Scientist: A tyrosine in a loop of the target lies amid several residues of this nanobody. The target is the bacterial UPF0125 protein bn96_0230, possibly just one domain: MKVGVVFANRTRHAWLTVDVPEGSTVQQVVETSGIMKQFPEINLEQHKTGIFGKAVKLDAVVEEGDRVEIYRALTADPKKVPRKAAAGKDAAAPAKDTAPKA

The starting nanobody is: QVQLVETGGGSVQAGDSLTLSCAASERSDDTVRLGWYRQVPGKEREPVAALLVLGGITNYADSVEGRFTISRDNAKNTMYLRMSSLKPEDTAVYYCAALVINYYDEAYQYWGQGTQVTVSS

Computed backbone of the complex, before any changes:
């Protein structure tokens, strides 16, 4: 199935199309696409990912025609670093939706 | 705790242009994507446009590609959706959204209250 991948830094960007097996995850799409060779600074521990129109994580399964987005790296802020608080619920949790009522 | 407020909705005729604004209550260092969504009553909210904060790259739904433009004014902490060549099928409530991913890898999408756009033939 065909899936898109996009990344930009301050000076350049790439939009790639990759054929991946059905059941592929966001992580597998990024690794297979070759975008990490074009942008060696990409580190999936630091650069979070999503799908256009969705708020999903690395282990999300992609669908035909999805567009995977690679976001900016997280900036460690020493003023905001708590000591191991709230460590038990973060493994690939789906994004929370705060939408107003319809 | 980002609060978003849309303005600029209204009623227009097919072929007209309209620009929506989305003001954010505060700047957030954890924001990774800004976007516009729309919803027709009885249907699911659908993506319209996205702007990736780093690099400013834009992405659009196929139905609006070439007609709509998302942009940002960082000094005013405001995002825009310029809609050209409007069609009756663009009639919807438009929501701005900000995707935040924090240090703990928790993802939150914050939404505005919505602004109505109505396009008559």
């Amino acid at each position: 199935m065909k899936v898109g991948v996009v990344f930009a830094n301050r000076t350049r960007h790439a939009w790639l199309t990759v054929d991946v097996p059905e059941g592929s995850t966001v992580q597998q799409v990024v690794e297979t696409s070759g975008i990490m060779k074009q942008f060696p600074e990409i580190n999936l521990e630091q650069h979070k990912t999503g799908i256009f129109g969705k708020a999903v994580k690395l282990d999300a399964v992609v669908e035909e025609g999805d567009r995977v987005e690679i976001y900016r790296a997280l900036t460690a802020d020493p003023k905001k670093v708590p000591r191991k608080a709230a460590a038990g619920k973060d493994a690939a949790a789906p994004a929370k939706d705060t939408a107003p009522k319809a | 705790q980002v609060q978003l407020v849309e303005t600029g909705g209204g009623s227009v005729q097919a072929g007209d242009s309209l620009t929506l604004s989305c003001a954010a209550s505060e700047r957030s260092d954890d924001t990774v994507r800004l976007g516009w969504y729309r919803q027709v009553p009885g249907k699911e909210r659908e993506p319209v446009a996205a702007l990736l904060v780093l690099g400013g790259i834009t992405n659009y739904a196929d139905s609006v590609e070439g007609r709509f433009t998302i942009s940002r004014d960082n000094a005013k902490n405001t995002m825009y959706l310029r809609m050209s060549s409007l069609k009756p099928e663009d009639t919807a409530v438009y929501y701005c959204a900000a995707l935040v991913i924090n240090y703990y890898d928790e993802a939150y999408q914050y939404w505005g209250q919505g602004t109505q756009v109505t396009v008559s033939s």

Colleague: That is the target's Tyr71. Numbering runs sequentially along each chain, with no antibody scheme. Every structure and change in binding here is a prediction, not a measurement.

Scientist: How does binding shift with asparagine in place of the nanobody's Leu99 and isoleucine in place of Ala107?

Colleague: It is predicted to shift downward, with no reliable pose. Both sit in CDR3. Ala107 only grazes the target, but Leu99 lies against its Tyr71, where a polar amide is probably a poor substitute.

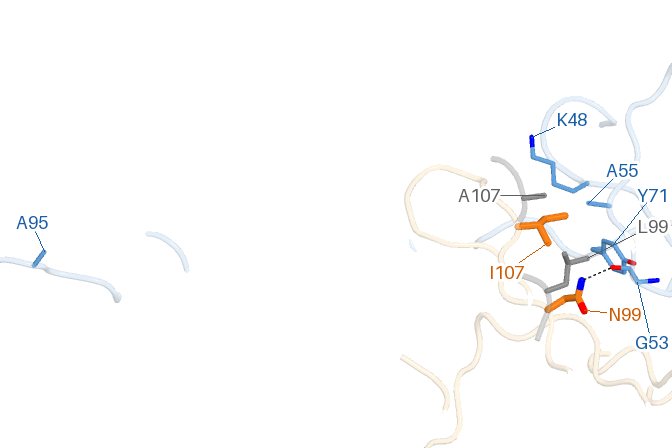
Asparagine at 99 and isoleucine at 107 near the target's Tyr71 and Ala95, with old side chains gray, new ones orange and target residues blue. These views use one predicted model apiece and draw its polar contacts as dashes; only those that persist from model to model count as bonds in the text.

Scientist: Do valine in place of Leu54 and tyrosine in place of Glu106 damage binding?

Colleague: They don't; predicted binding is stable. In CDR2, valine keeps leucine's contacts with the target's Asn9 and Arg72 and adds Arg10, so a smaller hydrophobic group seems acceptable. Position 106 hardly engages either way. The parent stays.

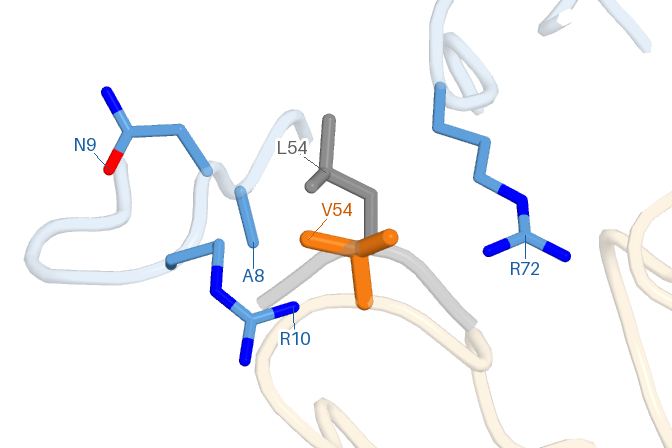
Valine at 54 beside the target's Asn9, Arg10 and Arg72.

Scientist: Could glycine in place of Asp30 and alanine in place of Asn59 tighten the hold?

Colleague: No, the modelled hold is far looser and the pose uncertain. Asp30 in CDR1 is peripheral, whereas Asn59 in CDR2 rests on the target's Phe52 and hydrogen-bonds to its Arg67. Alanine cannot make that bond, though glycine may also loosen CDR1.

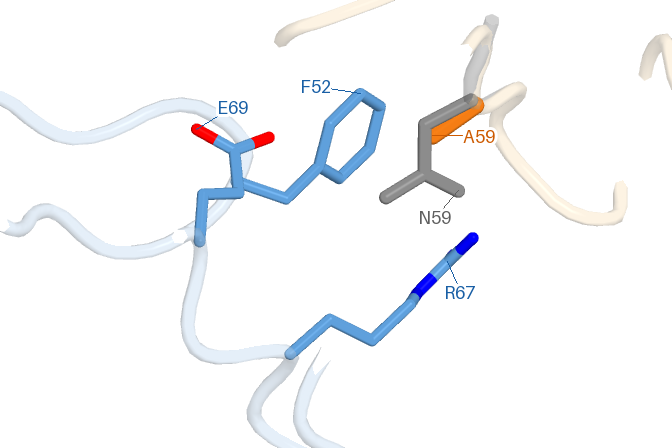
Alanine at 59, laid onto the parent's pose, near the target's Phe52 and Arg67.

Scientist: With leucine in place of Ile57 and phenylalanine in place of Leu99, does it bind more tightly or loosely?

Colleague: More loosely, by prediction. In CDR2, Leu57 keeps the target's His13 and Trp15 but loses Ala8. Phe99 reaches the target's Ala55 as well as Tyr71, yet the pose moves and the nanobody's Arg33 loses hydrogen bonds. The larger ring may crowd it.

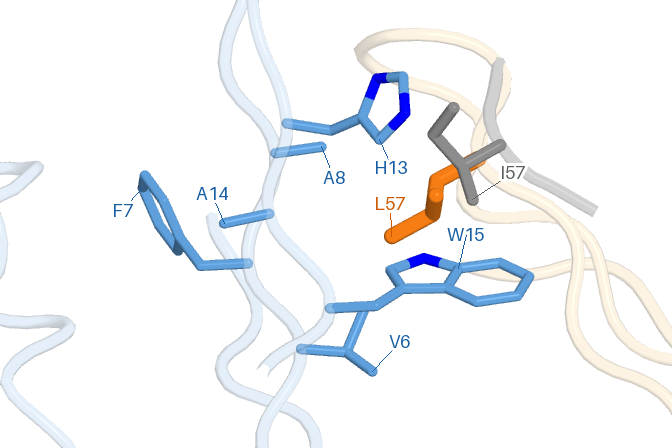
Leucine at 57 near the target's Ala8, His13 and Trp15.

Scientist: Is binding lost with arginine in place of Gly55 and tyrosine in place of Leu99?

Colleague: Yes, computed binding declines steeply, and no dependable pose emerges. Gly55 in CDR2 skims the target's Ala8 and Asn9, and Leu99 meets its Tyr71. Either spot may lack room for the added bulk.

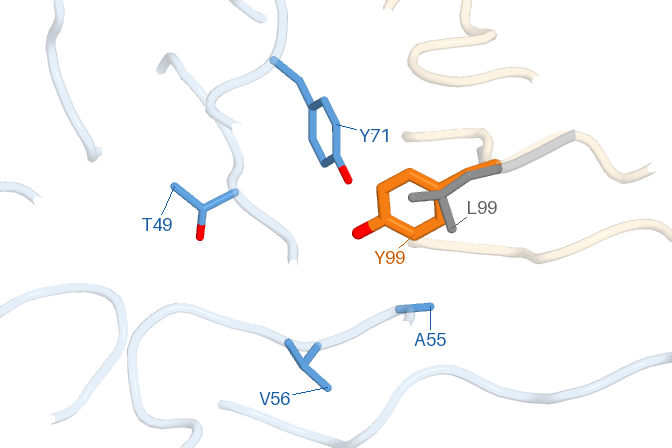
Tyrosine at 99, laid onto the parent's pose, near the target's Ala55 and Tyr71.

Scientist: Are isoleucine in place of Gly55 and tryptophan in place of Ile101 a gain or a loss?

Colleague: A large predicted loss, without a settled pose. Ile101 in CDR3 fits against the target's Lys48 and Tyr71, where tryptophan may be too big. Alternatively, CDR2 may need glycine's backbone freedom.

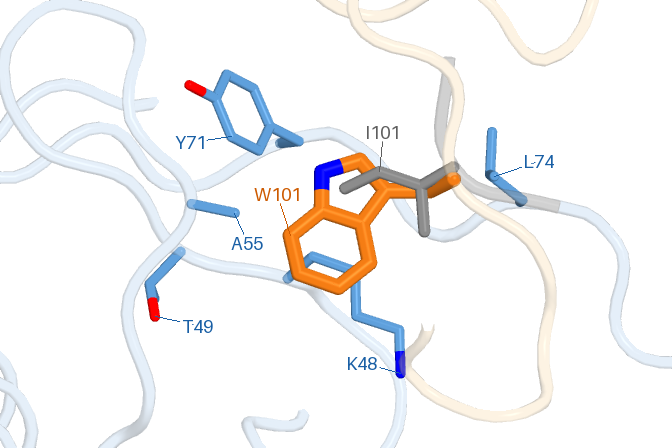
Tryptophan at 101 near the target's Lys48 and Tyr71.

Scientist: How does binding move with arginine in place of Ser28 and glycine in place of Leu52?

Colleague: Sharply downward in the model, which cannot place the mutant confidently. Ser28 in CDR1 only brushes the target's Arg72. Leu52 in CDR2 covers its Glu69 and Tyr71, so glycine plausibly leaves a hollow.

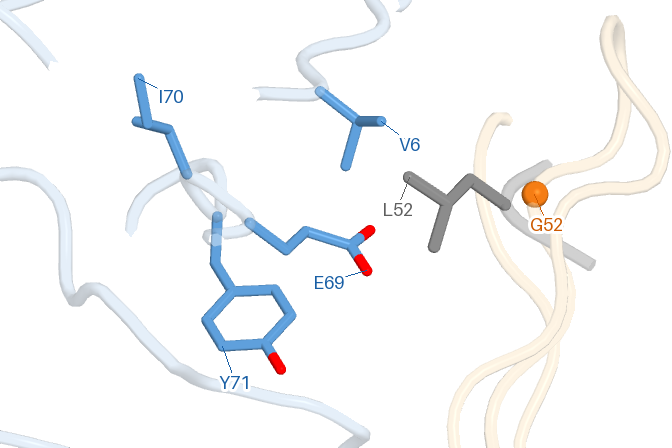
Glycine at 52 opposite the target's Glu69 and Tyr71.

Scientist: Do isoleucine in place of Arg33 and histidine in place of Gln109 hurt?

Colleague: They do; predicted binding suffers and the pose is unresolved. Arg33 in CDR1 forms a salt bridge with the target's Glu69 and hydrogen-bonds to Tyr71 and the backbone of Ile51 and Lys54. Isoleucine offers none of that. Gln109 in CDR3 bonds to the target's Lys96 through backbone, which histidine could in principle preserve.

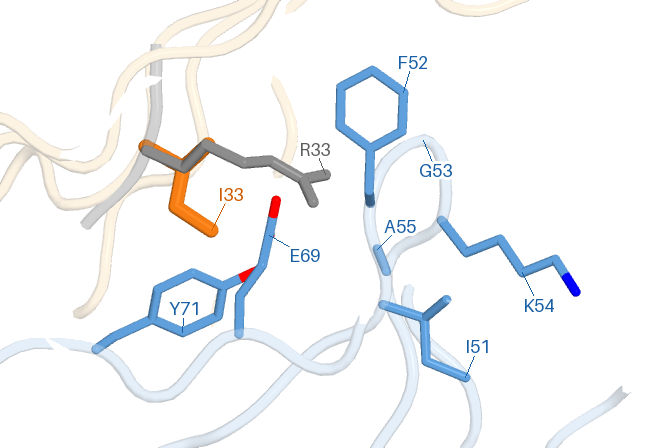
Isoleucine at 33, laid onto the parent's pose, near the target's Ile51, Lys54, Glu69 and Tyr71.

Scientist: Could asparagine in place of Arg33 and serine in place of Ala50 give a tighter hold?

Colleague: Yes, a far tighter one is predicted, and this becomes the parent. Asn33 gives up arginine's network, lies against the target's Gly53 and hydrogen-bonds to Glu69. Ser50 in CDR2 keeps alanine's contact with the target's Phe52 and also bonds to Glu69. The pose shifts, and the nanobody's Thr58 and Ile101 gain backbone bonds to the target's Arg67 and Arg72, respectively. Compact polar groups may allow closer seating, though neither substitution is isolated.

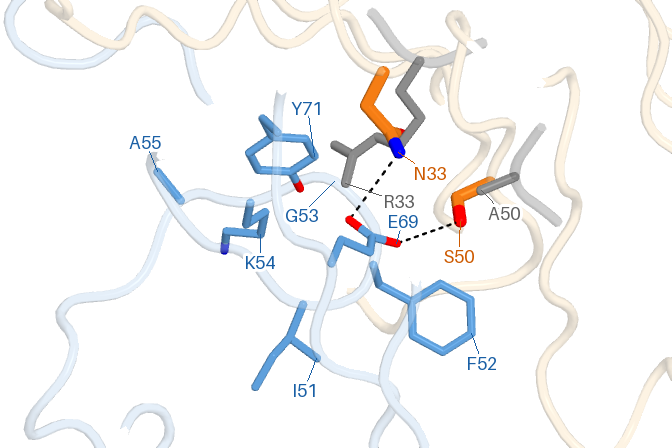
Asparagine at 33 and serine at 50 near the target's Phe52, Gly53 and Glu69.

Scientist: Is binding tighter or looser with arginine in place of Ser50 and isoleucine in place of Leu54?

Colleague: Much looser, as modelled, with no trustworthy pose. Arginine might complement the target's Glu69, but probably overfills serine's spot beside Phe52. Isoleucine could also disturb Leu54's fit against the target's Ala8, Asn9 and Arg72, though the earlier valine makes that less likely.

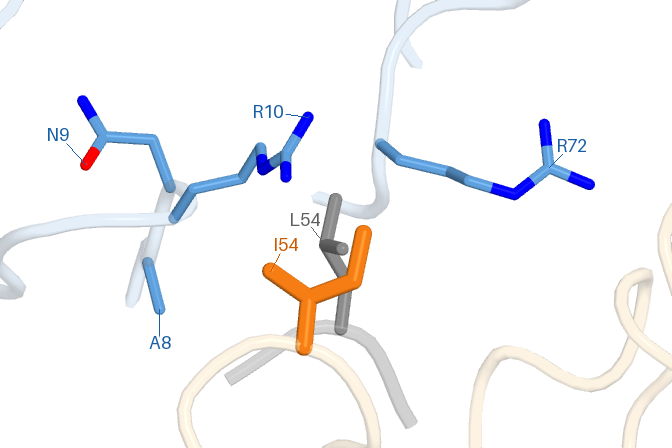
Isoleucine at 54 near the target's Ala8, Asn9 and Arg72.

Scientist: Is binding lost with aspartate in place of Tyr104 and arginine in place of Gln109?

Colleague: No, it's predicted to be preserved, and the parent stays. In CDR3, Asp104 drops tyrosine's contact with the target's Ala85. Arg109 turns a glancing contact into packing on the target's Lys54 and a salt bridge with Asp97. But the pose shifts and the nanobody's Ile101 loses its backbone bond, so gains and losses may cancel.

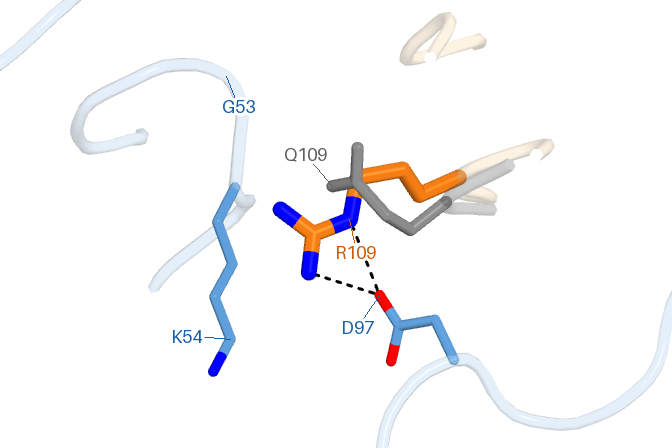
Arginine at 109 near the target's Lys54 and Asp97.

Scientist: Gain or loss with alanine in place of Ser50 and arginine in place of Tyr108?

Colleague: Seemingly a loss, in the model, with a shifted pose. Alanine still touches the target's Phe52 but cannot bond to Glu69. Tyr108 in CDR3 scarcely reaches the target's Asp90, and arginine finds no lasting partner. That suggests the hydroxyl matters, without proving it.

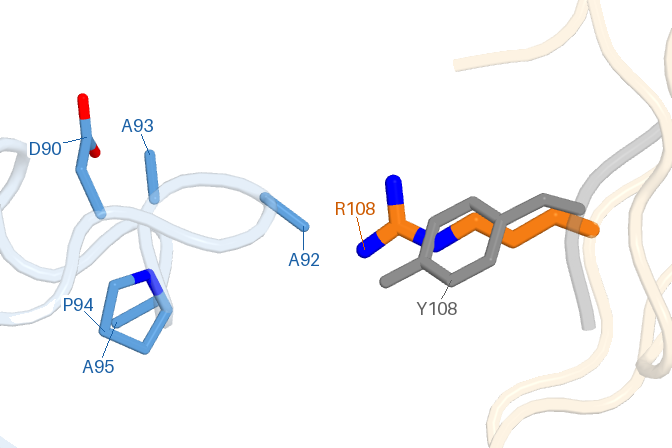
Arginine at 108 near the target's Asp90 and Ala95.

Scientist: How does binding shift with asparagine in place of Leu54 and threonine in place of Ile57?

Colleague: Far downward, by prediction. Asn54 hydrogen-bonds to the backbone of the target's Ala8 but leaves Asn9 and Arg72. Thr57 keeps the target's Val6 and loses His13. The nanobody's Ile101 also loses its backbone bond. A new polar bond apparently cannot repay the lost packing.

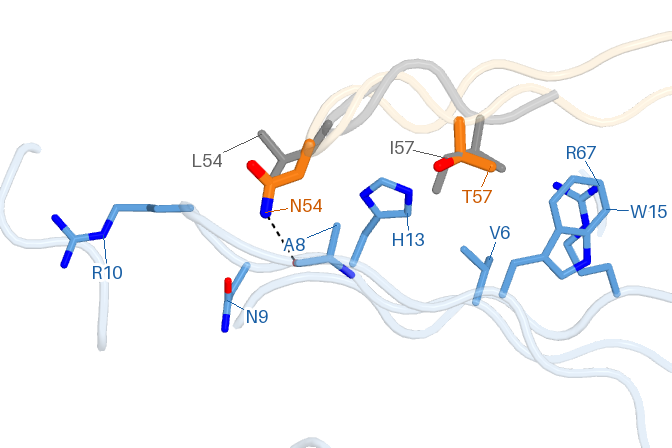
Asparagine at 54 and threonine at 57 near the target's Val6, Ala8, Asn9 and His13.

Scientist: Do serine in place of Leu54 and leucine in place of Ile57 damage binding?

Colleague: They do; computed binding suffers. Leu57 retains the target's Val6 and His13, while Ser54 reaches only its Ala8, and the nanobody's Ile101 again lets go of the target's Arg72. The shortened side chain at 54 is the likelier cause.

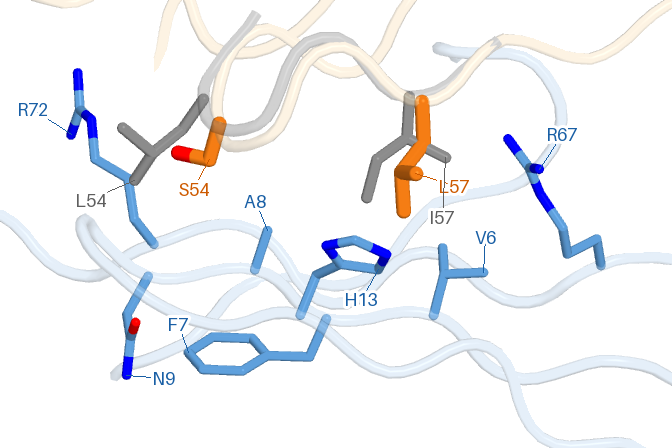
Serine at 54 and leucine at 57 near the target's Val6, Ala8, His13 and Arg72.

Scientist: Could serine in place of Leu54 and isoleucine in place of Leu99 strengthen the hold?

Colleague: No, the predicted hold is much looser and the pose doubtful. Beyond the smaller side chain at 54, isoleucine branches nearer the backbone than Leu99, and may fit poorly against the target's Ala55 and Tyr71.

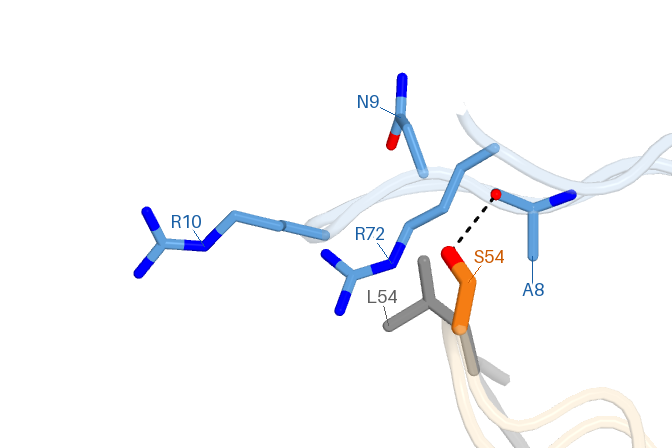
Serine at 54 near the target's Ala8, Asn9 and Arg72.

Scientist: Tighter or looser with lysine in place of Tyr103 and aspartate in place of Tyr104?

Colleague: Tighter, the model says, so this becomes the parent. These CDR3 tyrosines touch the target's Leu74, Pro82 and Ala85. Lys103 merely brushes Leu74, and Asp104 has no stable partner. The contacts don't explain the gain.

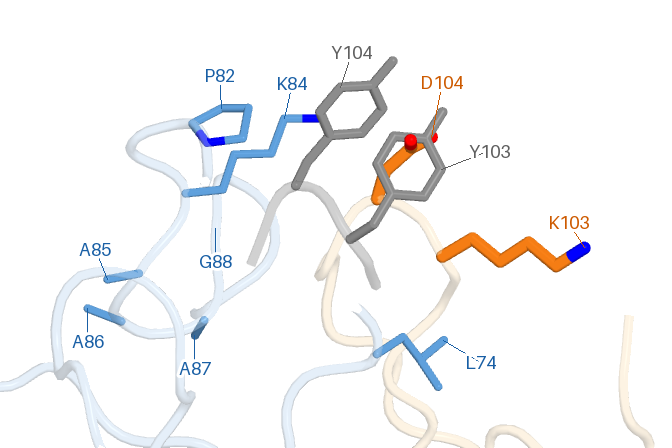
Lysine at 103 and aspartate at 104 near the target's Leu74, Pro82 and Ala85.

Scientist: Is binding lost with phenylalanine in place of Asp29 and serine in place of Leu54?

Colleague: Yes, predicted binding declines heavily. Position 29 in CDR1 trades a faint touch on the target's Arg72 for one on Leu74. Ser54 bonds to the backbone of the target's Ala8 but leaves Asn9 and Arg72. The nanobody's Asp30, Val32 and Ile101 lose Arg72 too, which new backbone bonds from CDR3 apparently cannot offset.

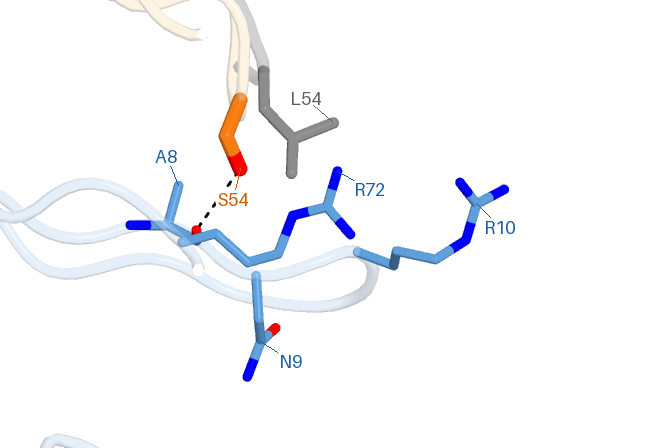
Serine at 54 beside the target's Ala8, Asn9 and Arg72.

Scientist: Which design comes out best?

Colleague: The one carrying Asn33, Ser50, Lys103 and Asp104. It is predicted to bind far better than the start, with a confidently modelled interface: QVQLVETGGGSVQAGDSLTLSCAASERSDDTVNLGWYRQVPGKEREPVASLLVLGGITNYADSVEGRFTISRDNAKNTMYLRMSSLKPEDTAVYYCAALVINKDDEAYQYWGQGTQVTVSS

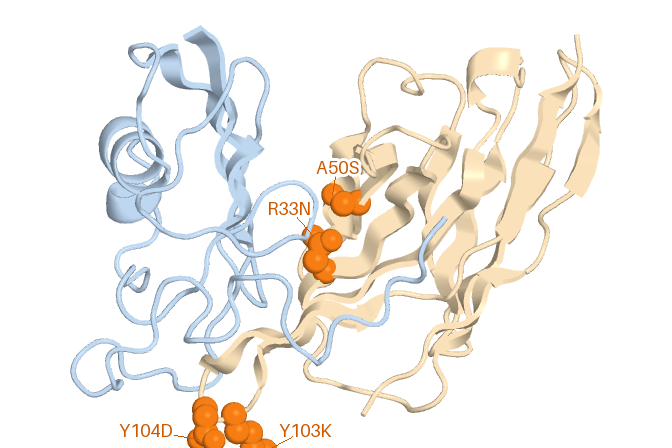
The final complex, target pale blue and nanobody pale orange, with side chains that differ from the start as orange spheres.

Scientist: What does this target want from a binder?

Colleague: The predictions favor moderately sized hydrophobic side chains around the target's Tyr71, from the nanobody's Val32, Leu52, Leu99 and Ile101. Its Leu54 and Ile57 extend that packing to the target's Val6, Ala8, Asn9 and His13. Small polar residues suit 33 and 50, although in the final model only Ser50 keeps its bond to the target's Glu69. The nanobody's Asn59 lies against the target's Phe52 and Arg67, and backbone bonds to Arg67 and Arg72 support the interface. Positions 103 and 104 need no aromatic rings.

The predictions disfavor polar residues at 54, rings at 99 or 101, bulk at 50 or 55, and trimming 52 or 59. Since every mutant pairs substitutions, each of these preferences remains an inference.